# Reading the interface between a minibinder and a MaoC-like protein

The target is a MaoC-like domain-containing protein from Rhodococcus: MIPVYGRDLRIGDRFGLGSHAVTETEIIDFATTWDPQTFHTDRHAAAEGYFGGIIASGIHTLGIFQRLATVRHFTHWRIIAGRGVRELRFVRPVRPGDILTGFFVIENIRAARGTGDVITLEGTLVNQTRDTVFIMRTDIQVHHRPSDAHCDVLSKSGNCHDPSNAGASGP

The starting design is a 68-residue minibinder: MIDIEIYDDEEQIAIFINGAFFYLSRDGFKYFPPKDGKFSKEELKLIFKIAFEIIDEWLKKNPGFRLR

This is the structural model for those sequences.
Amino acid sequence: MIPVYGRDLRIGDRFGLGSHAVTETEIIDFATTWDPQTFHTDRHAAAEGYFGGIIASGIHTLGIFQRLATVRHFTHWRIIAGRGVRELRFVRPVRPGDILTGFFVIENIRAARGTGDVITLEGTLVNQTRDTVFIMRTDIQVHHRPSDAHCDVLSKSGNCHDPSNAGASGP
Amino acid sequence: MIDIEIYDDEEQIAIFINGAFFYLSRDGFKYFPPKDGKFSKEELKLIFKIAFEIIDEWLKKNPGFRLR
């Protein structure tokens, strides 16, 4: 219920996302539609293949991270838009029965043109043995609070400044 | 030395203790032993005691939690 704006965030802030228990059924259902490689959809073929059994699509794992982050935090962040993914790593297979636990850390905050900040976050999912399965570094743009709108990208002091004062600074 | 990480919301709690994992959700309780090594009987009793103390406190903070 309490909205979060870009200036409410601090570099180094860590946000827990909770956990998701992965089922074989959801792996197959997702992959049948979105990534129908046989090691995601066909138990027999997967058992005979490199992975030795069904594993989740990497895209499904990304979706699990996004759902956890969205339900826990982003629904009350004043998000303008996703701006891009800097890094996406599928570090370890995700298997039926895995319980994935998520968190992200604010890696960087920078002002964008207009009335928001671009937040770079590093998201992680670990499994039940605390092994990392997924990493994503991504940029999202978040609104300034209306009272924050008088602070501009030219200020380095933490005080709000009128852009017309920029003549006092140099490279 | 006891290393504890807790990740929870109103519907579930996940606890890592010295490499072991304890998970309570509406589908029930699960325990996963550490991947490396084994606990002595005394260590196992201690980590389960700690985990259930944490879960008990979480249940008090989440009185709407119910098993399916």
């Amino acid at each position: 219920m309490i909205p979060v704006y870009g200036r409410d965030l601090r570099i180094g802030d860590r946000f827990g996302l909770g956990s998701h228990a992965v089922t074989e059924t959801e792996i197959i259902d997702f992959a049948t539609t979105w990534d129908p490689q046989t090691f995601h959809t066909d138990r027999h073929a997967a058992a005979e293949g490199y992975f030795g059994g069904i594993i989740a699509s990497g895209i499904h794992t990304l979706g699990i991270f996004q759902r956890l982050a969205t339900v826990r935090h982003f629904t009350h962040w004043r998000i303008i838009a996703g701006r891009g993914v800097r890094e996406l790593r599928f570090v370890r297979p995700v298997r039926p029965g895995d319980i994935l636990t998520g968190f992200f850390v604010i890696e960087n905050i920078r002002a964008a043109r207009g009335t928001g900040d671009v937040i770079t976050l590093e998201g992680t999912l670990v499994n039940q043995t605390r092994d990392t399965v997924f990493i994503m570094r991504t940029d999202i743009q978040v609104h300034h609070r209306p009272s924050d709108a008088h602070c501009d990208v030219l200020s380095k002091s933490g005080n709000c400044h009128d852009p017309s004062n920029a003549g006092a600074s140099g490279p | 030395m006891i290393d504890i990480e807790i990740y929870d919301d109103e519907e579930q709690i996940a606890i890592f203790i010295n490499g072991a994992f304890f998970y309570l959700s509406r589908d029930g309780f699960k325990y996963f032993p550490p991947k490396d090594g084994k606990f002595s009987k005394e260590e196992l009793k201690l980590i389960f005691k700690i985990a259930f103390e944490i879960i008990d406190e979480w249940l008090k903070k989440n009185p709407g939690f119910r098993l399916r």

The site lies mostly on target strands, around S19, I99, T101, F103 and V126, bordered by the loop from N127 to D131 and by helical residues R67 and R72. The binder covers it with a sheet bearing the aromatics Y7, F16, F21, Y23 and F32.

Every structure and binding effect here comes from computational prediction, and none is measured. Each trial is compared with the reference, the best design so far, and its mutations are discarded unless I say they carry forward.

## The binder sheet facing target I99 and T101

Trial 1 combines D8E, F21V and R26K. Binder D8 has a backbone hydrogen bond with target R72, F21 rests on target I99 and Q128, and binder R26 has no lasting contact. For binding, the set is predicted to be highly detrimental. The binder can no longer be placed reliably. Valine may be too short to replace the ring, but the mutations cannot be judged separately.

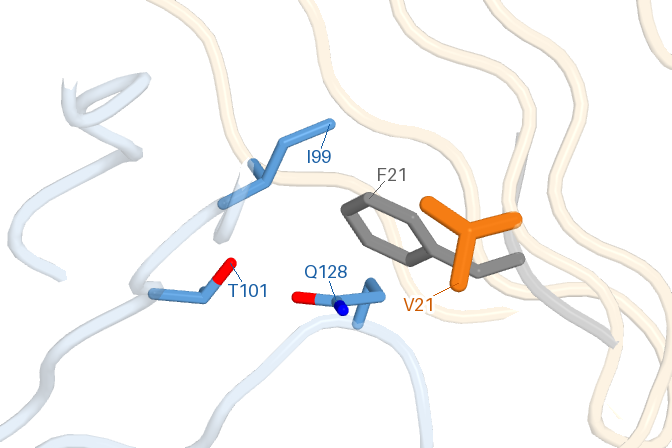
F21V near target I99, T101 and Q128, with the old side chain gray, the new one orange and target residues blue. The close-ups each come from a single predicted structure, whose polar contacts are dashed; only those that persist from model to model count as bonds in the text.

Trial 2 makes Q12S, F16Q and F32H. Q12 hydrogen-bonds to the backbone of target S19, F16 lies against target T101, V126, Q128 and R130, and F32 covers target I99 and Q128. Applied to the reference, these mutations strongly disfavor predicted binding. No convincing complex emerges, plausibly because both phenylalanines give way to polar groups.

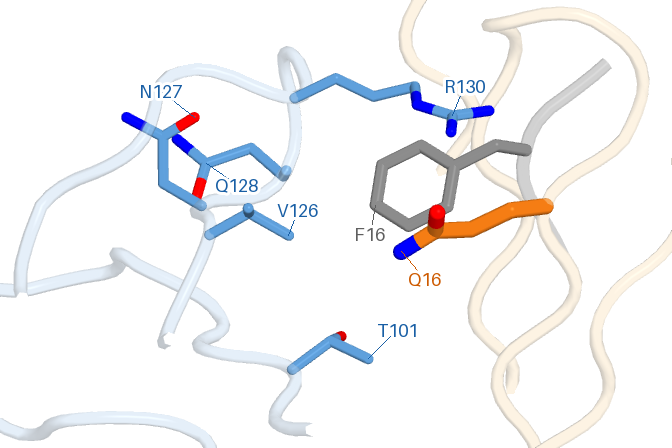
F16Q among target T101, V126, Q128 and R130.

Trial 3 evaluates F21L alone, again replacing a ring on target I99 and Q128. This binder is expected to bind more weakly than the reference. Leucine reaches the same residues, so the contacts leave the loss unexplained, though it may cover them less fully.

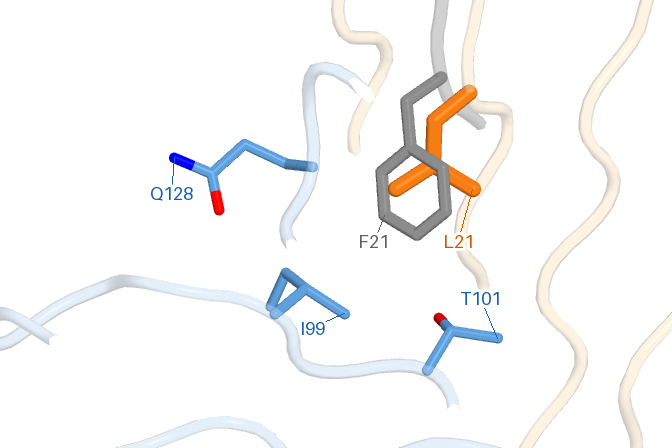
F21L beside target I99, T101 and Q128.

Trial 4, F16Y, adds a hydroxyl to the ring against target T101, V126, Q128 and R130. Grafting it onto the reference loosens the modelled grip. Tyrosine hydrogen-bonds to target T101 and the N127 backbone, and binder D3 gains a salt bridge to target R130, but packing against target T101 and V126 goes. The polar bonds probably fail to repay that nonpolar fit.

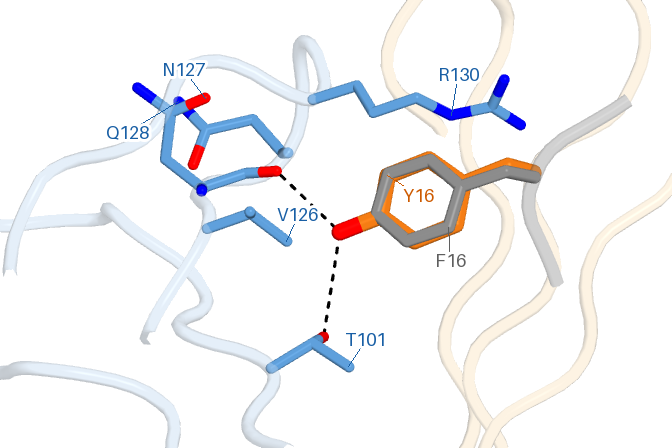
F16Y with target T101, V126, N127, Q128 and R130.

## Around target I99 and the D131 loop

Trial 5 is K30E, at a lysine that only grazes target I99. As a variant of the reference, it is predicted to be a far weaker binder. It has no dependable placement. So faint a contact does not explain this, although reversing a charge could alter electrostatics more widely.

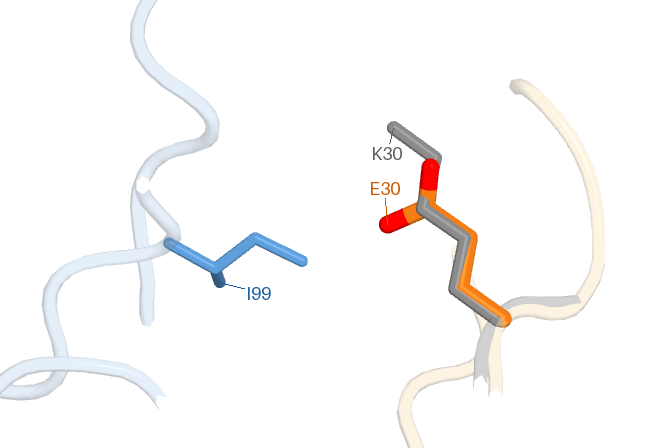
K30E near target I99, with the variant laid onto the earlier design's pose.

Trial 6, F32L, replaces a ring lying on target I99 and Q128. Owing to this mutation, the computed complex weakens sharply. Its geometry becomes uncertain. Leucine is also hydrophobic, so the position seems to need a ring's size or flat face.

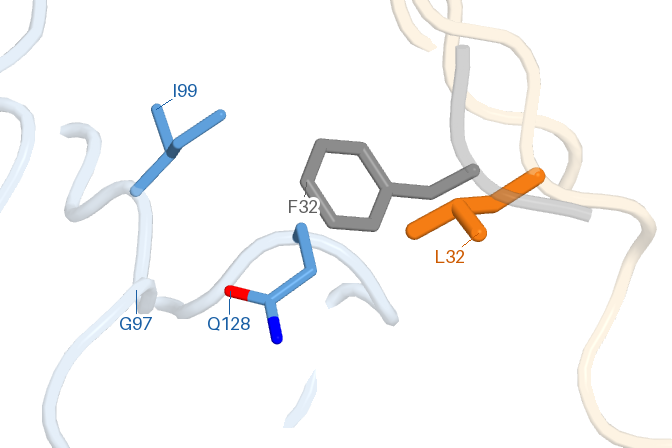
F32L beside target G97, I99 and Q128.

Trial 7 joins F21A, over target I99 and Q128, with E53K and D56S, at binder helix positions lacking persistent target contact. The predicted effect on binding is severely detrimental. No clear docking remains. Stripping the ring to a methyl is the likeliest cause, though the helix mutations may contribute.

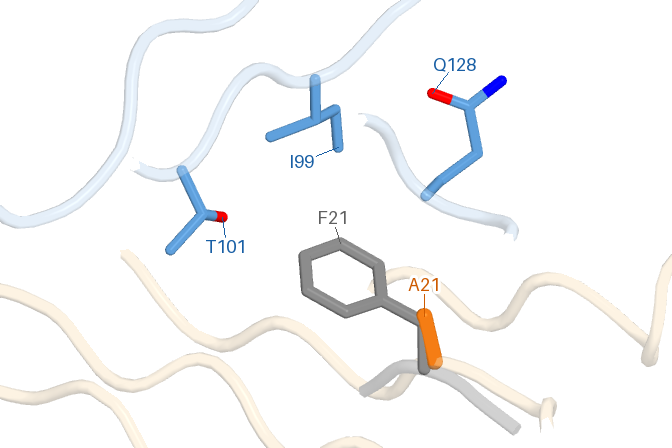
F21A facing target I99, T101 and Q128.

Trial 8 is A14L, where alanine just brushes target S19 and T101. Applied to the reference, it heavily disfavors modelled binding. The binder finds no reliable position, suggesting too little room between the sheets for leucine.

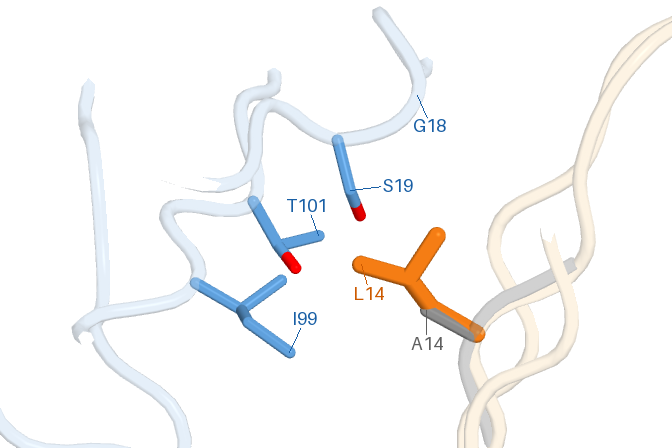
A14L, overlaid on the earlier design's pose, near target G18, S19, I99 and T101.

Trial 9 evaluates K35Y. This loop lysine leans on target T129 and forms a salt bridge with target D131. The variant is expected to bind much more weakly than the reference. Its placement is unresolved, probably because neutral tyrosine cannot replace the charge pair.

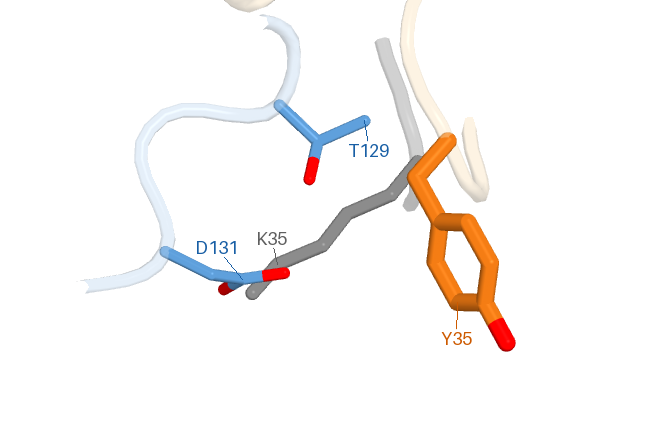
K35Y next to target T129 and D131.

Trial 10 makes E5D, Y23L and F32N. E5 pairs with target R130, Y23 sits against target S19 and I99, and F32 meets target I99 and Q128. Grafting these onto the reference greatly loosens its predicted grip. No trustworthy arrangement results. Losing the F32 ring could suffice, judging by trial 6, so this says little about the other mutations.

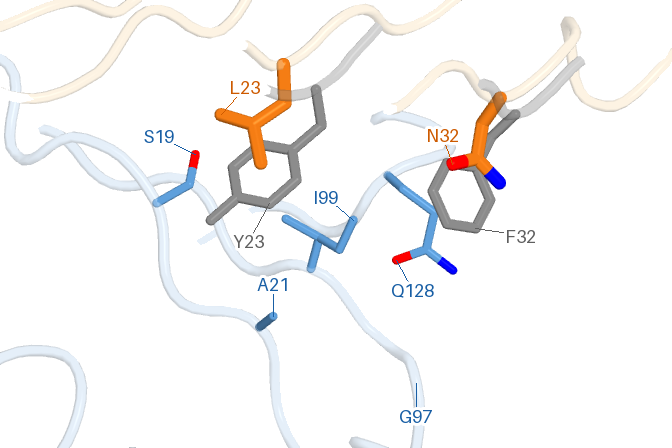
Y23L and F32N with target S19, A21, I99 and Q128.

## The target strand from L17 to S19

Trial 11 is D9N, at an aspartate in marginal contact with target R72. This variant is predicted to be a stronger binder and becomes the reference. Asparagine lightly touches target L17, G18, S19 and R72, while binder Q12 gains contact with target G18. A neutral amide, which can donate hydrogen bonds, may suit this stretch of backbone better than a carboxylate.

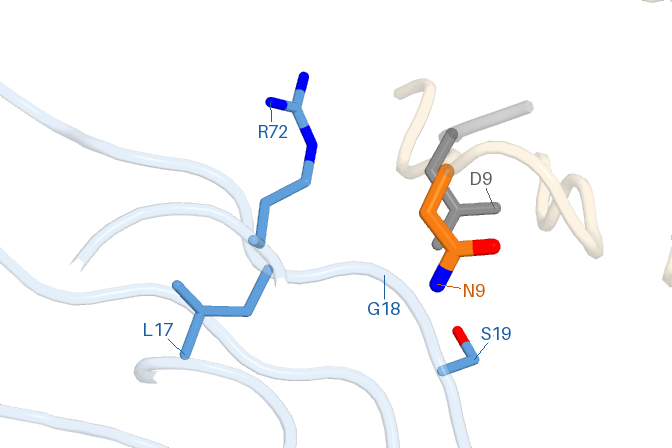
D9N alongside target L17, G18, S19 and R72.

Trial 12 repeats A14L with N9 in place, the alanine still skimming target S19 and T101. Owing to the mutation, the modelled complex weakens greatly. Docking is again uncertain, consistent with crowding in both backgrounds.

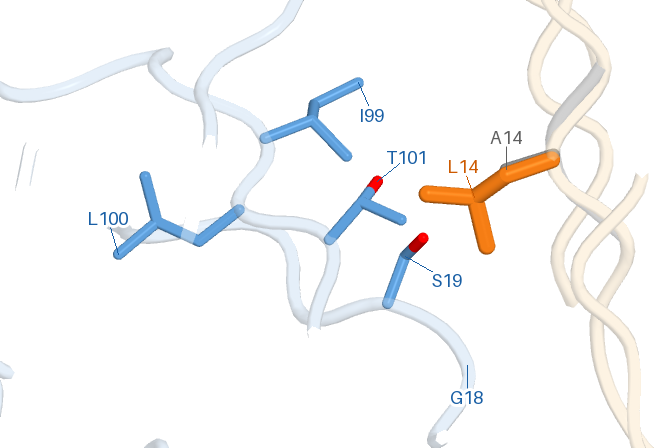
A14L, superposed on the earlier design's pose, near target S19, I99, L100 and T101.

Trial 13 combines E5W, D8T and A14N. E5 forms a salt bridge to target R130, D8 has its backbone hydrogen bond with target R72, and A14 lies close to target S19 and T101. For binding, the combination is computed to be very detrimental. W5 settles on target T101, N14 hydrogen-bonds to target S19, and T8 loses steady contact. Binder D3 picks up target R130 and binder N9 leans on target R72, while binder Y7 leaves target R14, T101 and F103 for L17. The sheet appears to have shifted, with no single mutation clearly responsible.

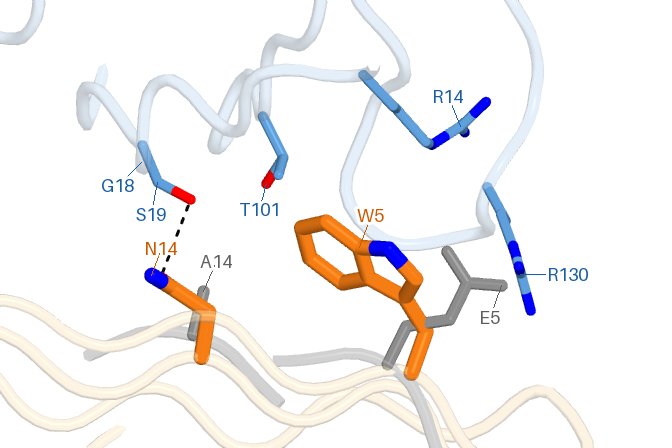
E5W and A14N among target R14, S19, T101 and R130.

Trial 14 makes I4V, Q12N and F21L. I4 has no regular target contact, Q12 touches target G18 and S19 and bonds to the latter's backbone, and F21 covers target I99 and Q128. Applied to the reference, the set favors predicted binding, and all three carry forward.

N12 keeps the bond to target S19, L21 keeps the ring's partners, and V4 stays off the interface. Binder N9 now hydrogen-bonds to the target L17 backbone and fits against G18, binder D8 gains a salt bridge to target R72, and binder F16 loses target Q128. The shorter amide at position 12 may let this edge sit closer, but it is never tested alone. Since F21L loses by itself in trial 3, it may simply be tolerated here.

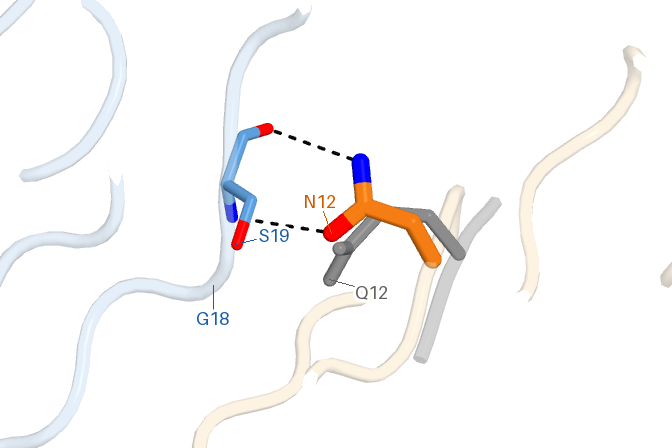
Q12N beside target G18 and S19.

## Target R67 and the central sheet

Trial 15 evaluates E11D, at a loop glutamate that forms a salt bridge with target R67. This binder is expected to bind about as strongly as the reference, which keeps E11. Aspartate loses the bridge, while binder D8 gains a backbone-to-backbone hydrogen bond with target G18. These may offset each other, or the bridge may matter little.

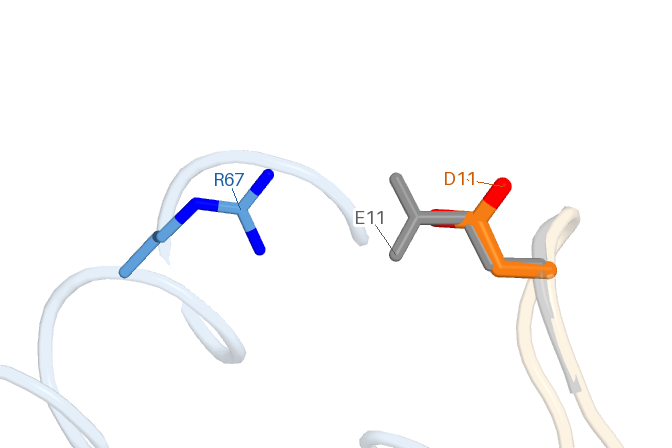
E11D near target R67.

Trial 16 is F32Y, over target I99 and Q128. Grafting it onto the reference leaves the modelled grip essentially unchanged, and F32 stays. Tyrosine meets the same partners, supporting the idea that the ring is what counts.

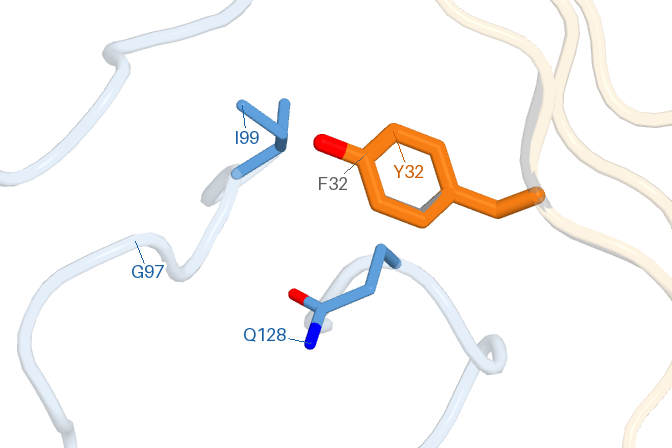
F32Y with target G97, I99 and Q128.

Trial 17 combines N9L, E11F and F16H. N9 bonds to the target L17 backbone and touches G18, E11 pairs with target R67, and F16 contacts target T101, V126 and R130. This variant is predicted to be a much weaker binder. It cannot be positioned with confidence, perhaps because polar partners turn greasy while a greasy one turns polar.

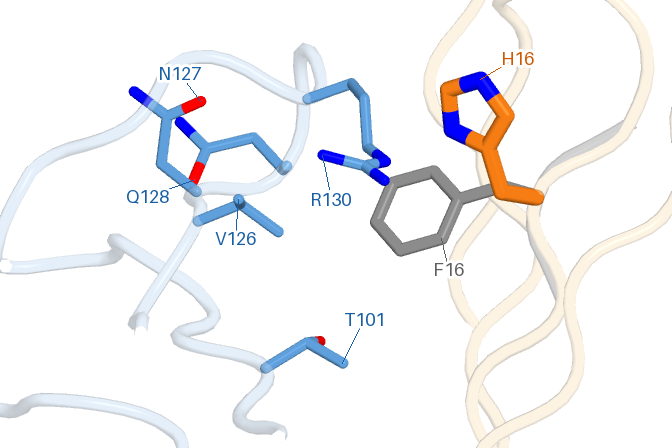
F16H, laid onto the earlier design's pose, among target T101, V126, Q128 and R130.

Trial 18 changes the same residues, with the same starting contacts, through N9D, E11W and F16Y. Owing to these mutations, the computed complex weakens substantially. D9 loses the bond to target L17, W11 trades target R67 for V71, and binder D8 loses its bridge to target R72. Y16 again bonds to target T101 and N127 but leaves V126. Added packing with target Q128 and R130 apparently cannot compensate. The result fits trials 4 and 11, while tryptophan's share is unknown.

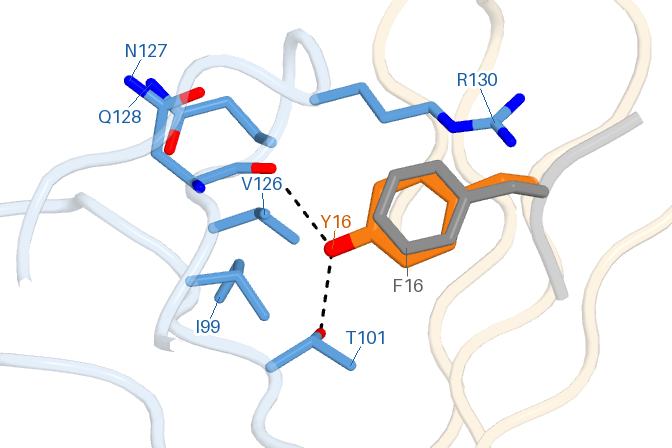
F16Y surrounded by target T101, V126, N127, Q128 and R130.

Trial 19 is F16Q alone, at the ring against target T101, V126 and R130. For binding, it is predicted to be strongly detrimental. No well-defined complex remains, probably because a flexible amide cannot supply that broad nonpolar surface.

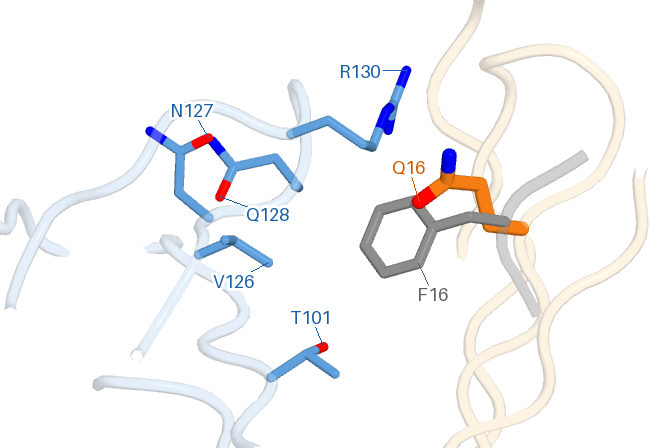
F16Q near target T101, V126, Q128 and R130.

## What this surface wants

The best design comes from trial 14, carries I4V, D9N, Q12N and F21L, and is predicted to bind far better than the start, with a confidently modelled interface.

Its sequence is: MIDVEIYDNEENIAIFINGALFYLSRDGFKYFPPKDGKFSKEELKLIFKIAFEIIDEWLKKNPGFRLR

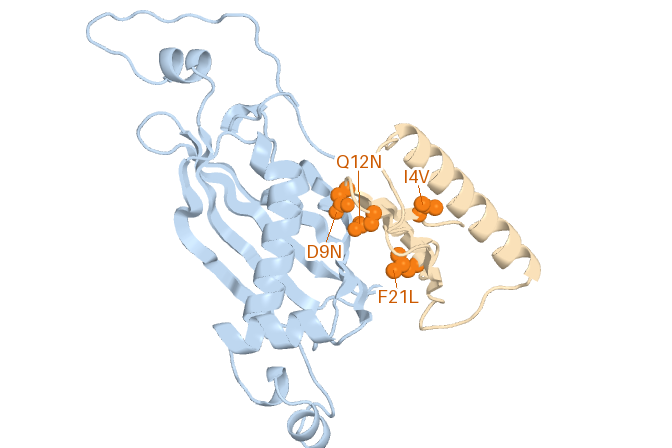
The whole final complex, with the target pale blue, the binder pale orange and side chains that differ from the start as orange spheres.

The predictions favor a hydrophobic sheet with polar edges. Binder position 16 prefers phenylalanine against target T101 and V126, and position 32 wants phenylalanine or tyrosine over target I99 and Q128. Position 21 appears to need a large hydrophobe, with phenylalanine ahead of leucine in the only direct comparison, and position 14 does best small. Binder Y7 and Y23 extend the aromatic surface, though neither is tested alone.

At the edge, the favored design has asparagines at 9 and 12 bonding to the target backbone at L17 and S19. Binder E5, D8 and E11 meet target R130, R72 and R67 respectively, although the last pairing looks dispensable. The predictions also favor keeping binder K30, and binder K35 opposite target D131. They argue against bulk at 14, polar groups at 16, an acid at 9 or 30, and losing the ring at 32.